A minibinder against a DUF1810 family protein

A leucine lies exposed on a helix near the C-terminus of this target, a DUF1810 family protein from an Actinomycetes bacterium, with a serine and an aspartate close by. The starting design, a minibinder of 67 residues in three helices, laid its first helix across that leucine.

Target sequence: MNSSDINRFLLAQDGKHPQQPGQTYAEALAELRNGRKSTHWVWYVFPQIQLGSSPTSIEFSIKSMKEAKEYLSHLILGARYEESCELLMQHASQHANTWDGIVAVLGADANKFRSSITLFGEAATICPDIGRPAISQLWTTLAPDIISPCSATLDFITNSPPWCK

Starting binder: MSKKKELSSLFKVIKMLVEEGYEQSEERLRKLIKAMKRIKKELGIDNPEYIKTYEILKEKLKEKEKQ

Modelled complex:
């Protein structure tokens, strides 16, 4: 019913979320720079639509295409999303198979990245006013040859009421 | 079966992109056309909706190649 408050992501990334007082964005970024995710932060660094029913899945799911636009347009969250993607791809691109590189960094959470970049990649591509051409170009490079798009996410986009303008 | 679902969802997005007139880069158009060929092969789709979508993508790519 109510749209989610985008600030839940900032609170989590700052280590201030009441339900997720876990790793900060700085700690997540350090793991990405080291080429291996070792702690739990994917939910609020690479957000996706709701694909599970856990409290964490519900709390950090993107609720609408309007929220996806708001997240990626956000001065801090959007910039951090670009930075996180860049670091992930710096490691992944050194593998002969880029998807295997993503798996090497993210392990079991590689599929969460797949769902996330399907969402934000399509959003940035469909709606250039978001102002994240680097994400649009990354998605154009990755999909569908390197990363098969997340079907549930594509359905979410197709079923969305008007959102870009 | 999961793969066929993914291709079905992809076809729906491509139809939306074409129907709504969203601008696509030359690189993106080439990938969407390749995806459409795979959709036809794997799903066996060759109906008028598929044909219209595919031909519009080819026309848009031809326009981009003239720039």
């Amino acid at each position: 019913m109510n749209s989610s408050d985008i600030n839940r992501f900032l609170l989590a990334q700052d280590g201030k979320h009441p339900q997720q007082p876990g790793q900060t964005y700085a700690e997540a970024l350090a793991e990405l720079r080291n080429g291996r995710k070792s702690t739990h932060w994917v939910w609020y660094v690479f957000p996706q639509i709701q694909l599970g029913s856990s409290p964490t899945s519900i709390e950090f799911s993107i609720k609408s295409m309007k929220e996806a636009k708001e997240y990626l347009s956000h001065l801090i969250l959007g910039a951090r999303y670009e930075e996180s993607c860049e670091l992930l791809m710096q490691h992944a691109s050194q593998h002969a198979n880029t998807w295997d590189g993503i798996v090497a960094v993210l392990g079991a959470d590689a599929n969460k990245f797949r769902s996330s970049i399907t969402l934000f990649g399509e959003a940035a591509t469909i709606c250039p006013d978001i102002g994240r051409p680097a994400i649009s170009q990354l998605w154009t490079t990755l999909a569908p040859d390197i990363i098969s798009p997340c079907s549930a996410t594509l359905d979410f986009i197709t079923n969305s009421p008007p959102w870009c303008k | 079966m999961s793969k066929k679902k993914e291709l079905s969802s992809l076809f729906k997005v491509i139809k939306m992109l074409v129907e709504e007139g969203y601008e696509q880069s030359e690189e993106r158009l080439r990938k969407l056309i390749k995806a459409m060929k795979r959709i036809k092969k794997e799903l066996g789709i060759d109906n008028p909706e598929y044909i219209k979508t595919y031909e519009i993508l080819k026309e848009k790519l031809k326009e981009k190649e003239k720039q």

The binder's first helix met target residues S151, L154, D155 and I126, while its second ran past E122, Q137, T140 and the loop around P144. Every structure here was computed, and every verdict on binding came from a prediction of interface quality, with nothing measured. Each mutant was compared with the parent, meaning the best design up to that point.

The first mutant was S9H. Binder S9, in the first helix, packed against target S151 and L154 and hydrogen-bonded to D155 and the S151 backbone. The predicted effect on affinity was severely detrimental. The mutant could not be placed reliably on the target, probably because a ring did not fit where serine sat so close to the backbone.

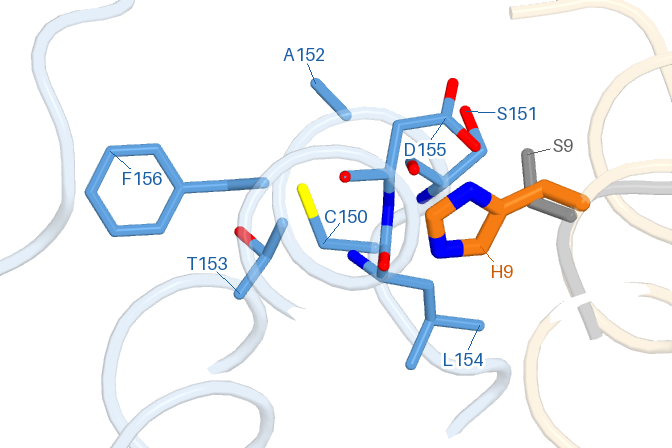
S9H overlaid on the parent's pose near target S151, L154 and D155, with the old side chain gray, the new one orange and target residues blue. The close-ups each come from a single predicted structure, whose polar contacts are dashed; the discussion ignores those that don't recur across predictions.

R28H altered the binder's second helix, where R28 formed a salt bridge with target E122. Our model estimated that it greatly diminished binding. No convincing complex emerged. Histidine is shorter than arginine and mostly uncharged at neutral pH, so it presumably could not maintain the bridge.

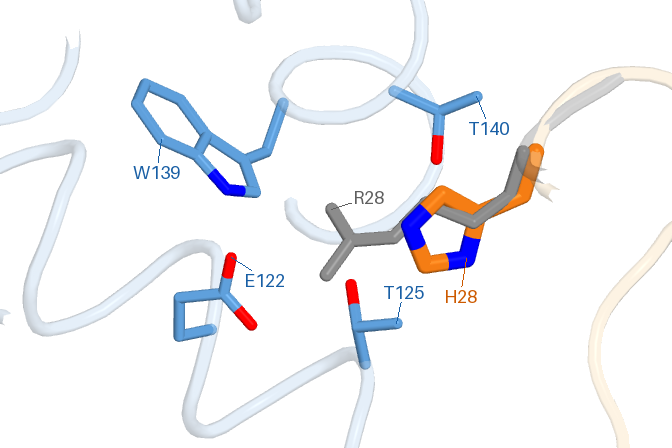
R28H overlaid on the parent's pose, with target E122, T125 and T140.

S9Y returned to the serine nestled against target S151, L154 and D155. The mutant's predicted affinity fell sharply, and its position on the target was uncertain. Tyrosine keeps a hydroxyl, but at the far end of a large ring, where it seems unable to stand in for serine's.

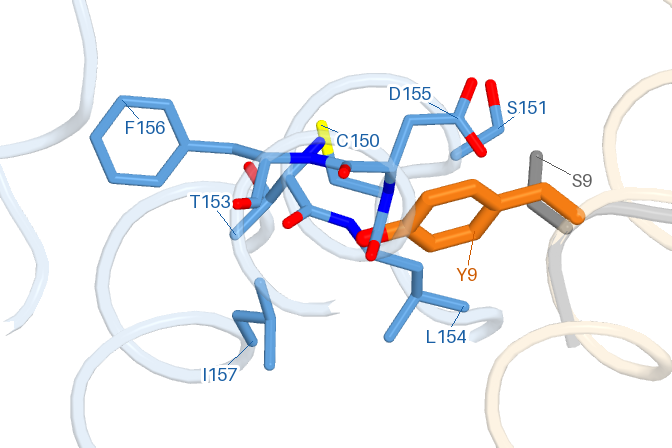
S9Y overlaid on the parent's pose, with target S151, L154 and D155.

Y22F removed the hydroxyl from a tyrosine in the loop between the binder's first two helices, whose side chain rested on target I126. The computed effect was a large loss of affinity, with no dependable pose. The contacts do not explain this, since phenylalanine should pack on isoleucine just as well.

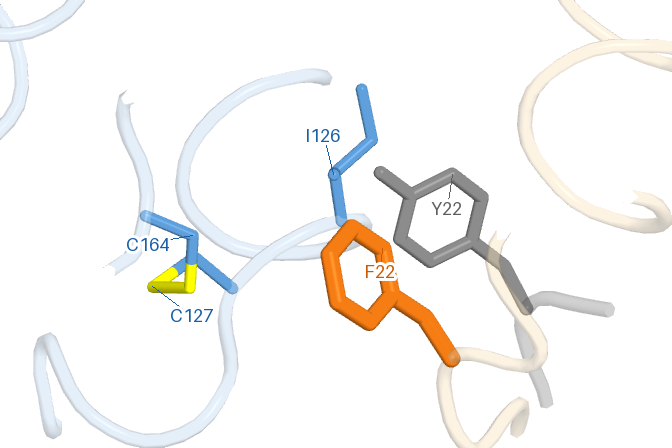
Y22F beside target I126, C127 and C164.

K31Q replaced a lysine in the second helix that lay against target P144 and hydrogen-bonded to the backbone of T140 and T141. The model estimated much weaker binding and settled on no clear arrangement. Lysine's long, positively charged arm suits backbone carbonyls near a helix end, and the shorter, neutral glutamine was probably a poor substitute.

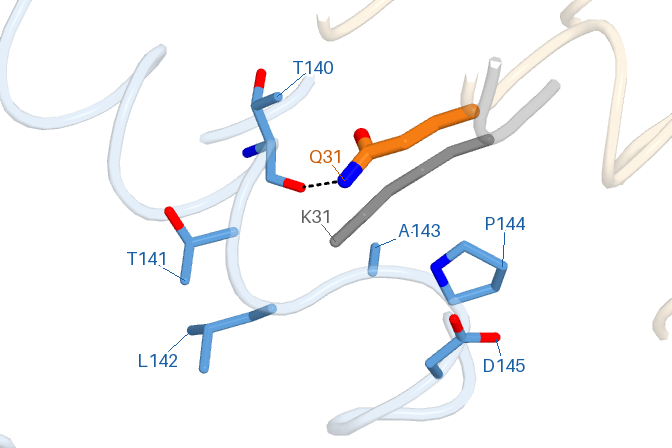
K31Q beside target T140, T141 and P144.

F11Y added a hydroxyl to a first-helix residue that had no consistent contact with the target. Predicted affinity increased, and this mutant became the parent. Y11 made no lasting contact either, so the interface offers no direct explanation, although an effect on the binder's own fold is possible.

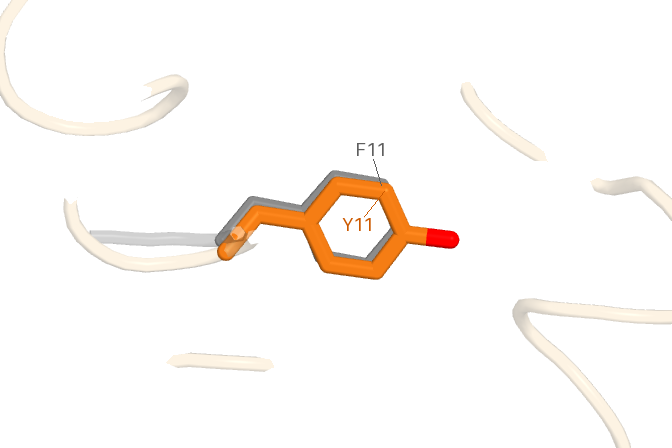
F11Y, with no target residue near enough to show.

K66A shortened a lysine at the end of the binder's third helix, clear of the target. No real effect on affinity was expected, and the replacement was not kept. Alanine also stayed out of contact, so the lost charge apparently mattered little there.

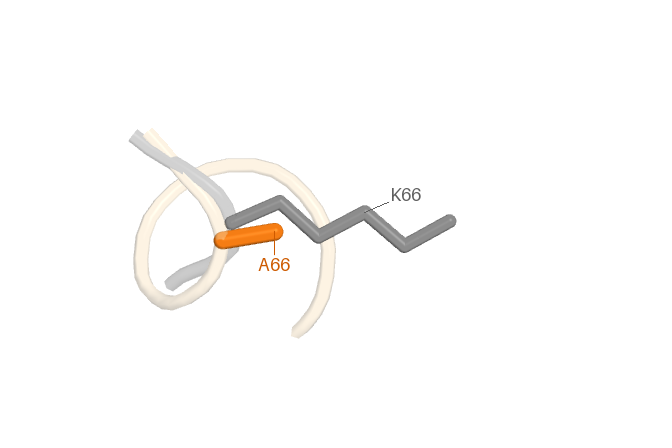
K66A, with no target residue in range.

L32F enlarged a second-helix residue that did not regularly touch the target. Our model estimated that binding was essentially unchanged, and the parent was retained. F32 itself remained off the interface. Binder R28 picked up a packing contact with target T125, evidently without a noticeable benefit.

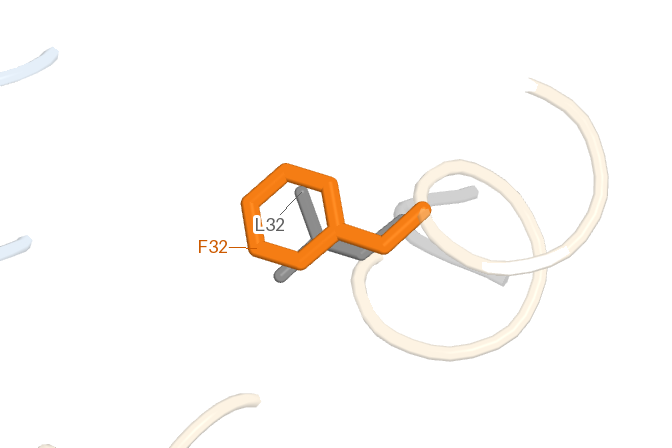
L32F, with no target residue close by.

I56T put a polar side chain in place of a third-helix isoleucine that had no stable target contact. Predicted affinity was maintained at about the parent's level, and the replacement was set aside. Threonine did not engage the target either, and the binder seemed to tolerate the smaller residue.

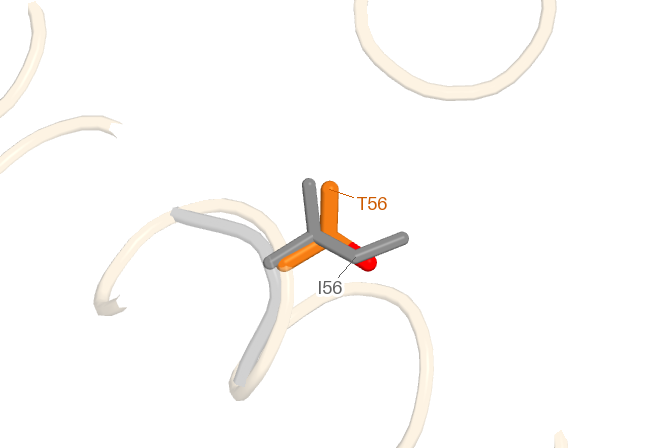
I56T, with no target residue within view.

M16E introduced a negative charge in the first helix, where the parent's M16 packed against target T158. The effect on predicted affinity was strongly unfavorable, and the pose became unreliable. A carboxylate is costly to shield from water, and probably could not replace methionine's nonpolar contact.

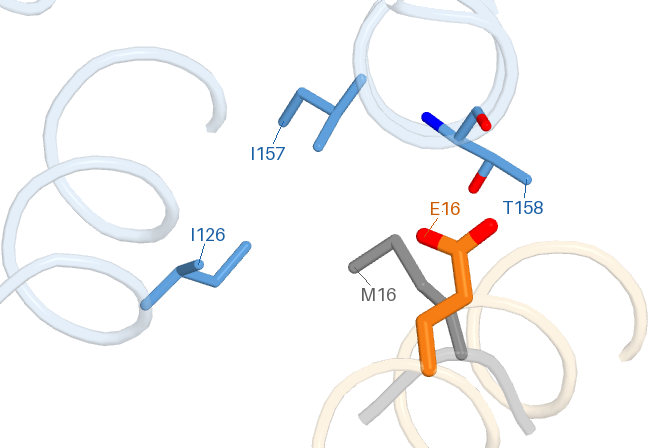
M16E beside target I126, I157 and T158.

E6N changed a glutamate early in the first helix, which in the parent hydrogen-bonded to S148 in a target loop. The model predicted little change in binding, so the parent stood. N6 hydrogen-bonded to target S151 instead. One polar contact had apparently been traded for a comparable one, with no need for the negative charge.

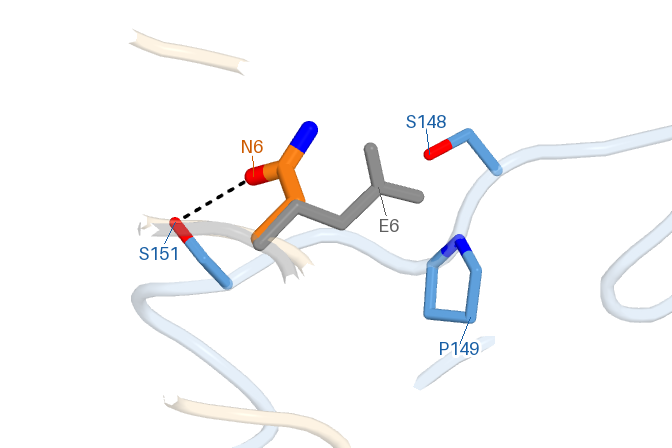
E6N beside target S148, P149 and S151.

R28Q revisited the arginine paired with target E122. The mutant's computed affinity dropped steeply, and no trustworthy pose was found. Glutamine can donate hydrogen bonds but has no charge. Together with the histidine result, this suggested that the position needs arginine's positive charge, its reach, or both.

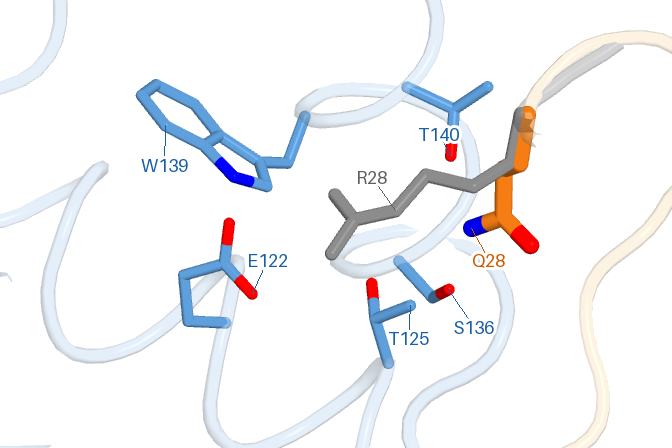
R28Q overlaid on the parent's pose, with target E122, T125 and T140.

M16S cut back the methionine that lay on target T158. The expected effect on affinity was again heavily detrimental, with no well-defined complex. Serine is uncharged, so charge alone could not account for both results here. What serine and glutamate both lack is a long nonpolar side chain, and that was the likelier cause.

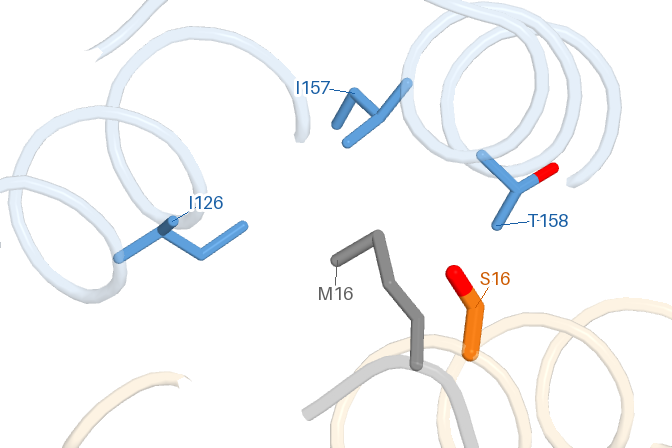
M16S beside target I126, I157 and T158.

S9F placed a nonpolar ring at the serine that touched target L154 and hydrogen-bonded to S151 and D155. Our model estimated that it weakened binding drastically, and could not dock it with confidence. All three rings tried here had now fared alike, whatever their polarity. Crowding was the natural inference, though it could not be separated from the loss of serine's hydrogen bonds.

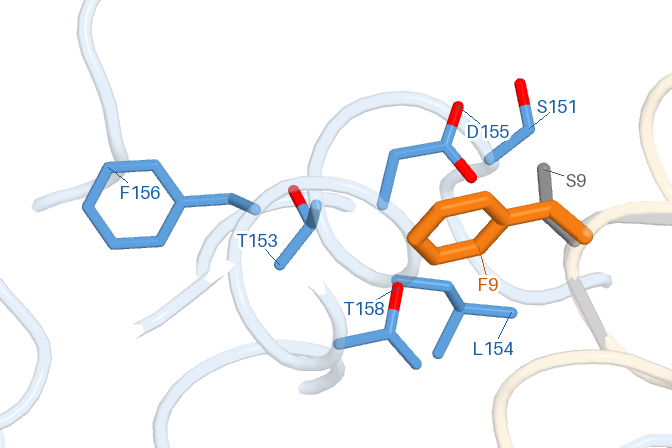
S9F overlaid on the parent's pose, with target S151, L154 and D155.

K31N shortened the lysine that, in this parent, packed on target P144 and hydrogen-bonded to the backbone of T140, T141 and A143. Predicted affinity decreased greatly. N31 held only the backbone bond to T140, apparently too short to reach further into the turn.

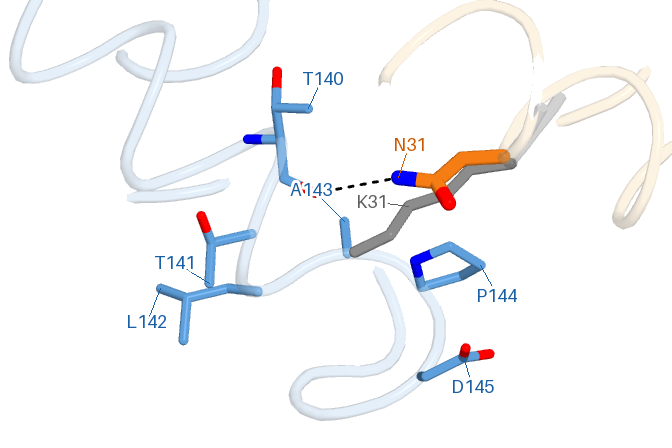
K31N beside target T140, T141, A143 and P144.

K31L put a hydrophobic residue in place of the same lysine, with its bonds to the target backbone and its contact with P144. The modelled effect on affinity was a major loss. L31 merely packed on T140, having no side-chain donor to offer. Neither amides nor leucine had served, which pointed to the lysine's combination of length and charge.

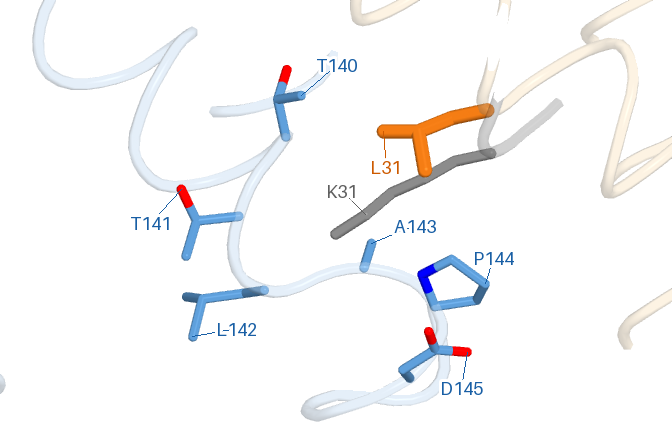
K31L beside target T140, T141, A143 and P144.

V13F enlarged a first-helix valine that packed on target L154 and T158. Our model estimated that it boosted binding greatly, and the replacement was kept. F13 retained L154, gave up T158 and reached E122, I126 and I157, while binder S9 stopped packing on L154. The ring probably filled a largely nonpolar space between the target's helices that valine had left open.

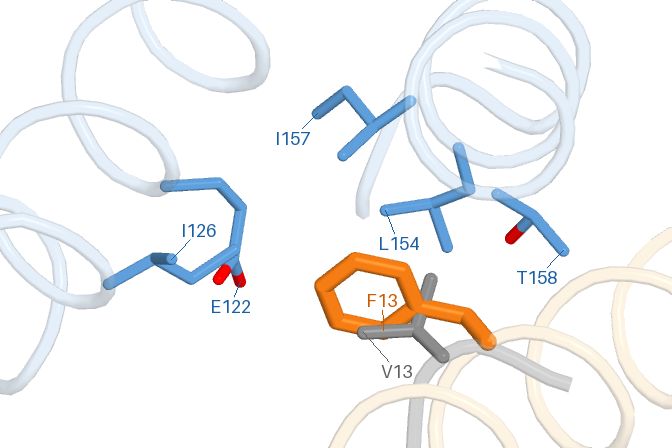
V13F among target E122, I126, L154, I157 and T158.

The best design overall carried F11Y and V13F. It had a confidently modelled interface and was predicted to bind far better than the starting design.

Final binder: MSKKKELSSLYKFIKMLVEEGYEQSEERLRKLIKAMKRIKKELGIDNPEYIKTYEILKEKLKEKEKQ

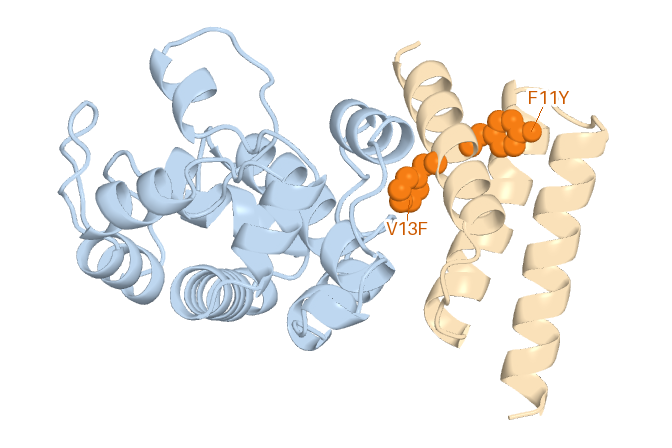
The final complex, with the target pale blue, the binder pale orange and the side chains of Y11 and F13 as orange spheres.

For this target, the predictions favored a hydrophobic center with well-placed polar contacts around it. The patch formed by target I126, L154 and I157 was best served by an aromatic ring at binder position 13, flanked by L10 on L154, by L17 and Y22 on I126, and by a long nonpolar residue at 16 against T158. Binder position 9 favored a small serine beside target S151 and D155. In the second helix, the model preferred arginine at 28 to pair with target E122 and lysine at 31 to reach the backbone from T140 to A143, while E27 contributed an untested hydrogen bond to target Q137. Tyrosine was favored over phenylalanine at binder positions 11 and 22, for reasons the contacts did not reveal, and the replacements tried at 6, 32, 56 and 66 made little difference. The predictions argued against rings at 9, polar or acidic residues at 16, and shorter, neutral side chains at 28 or 31.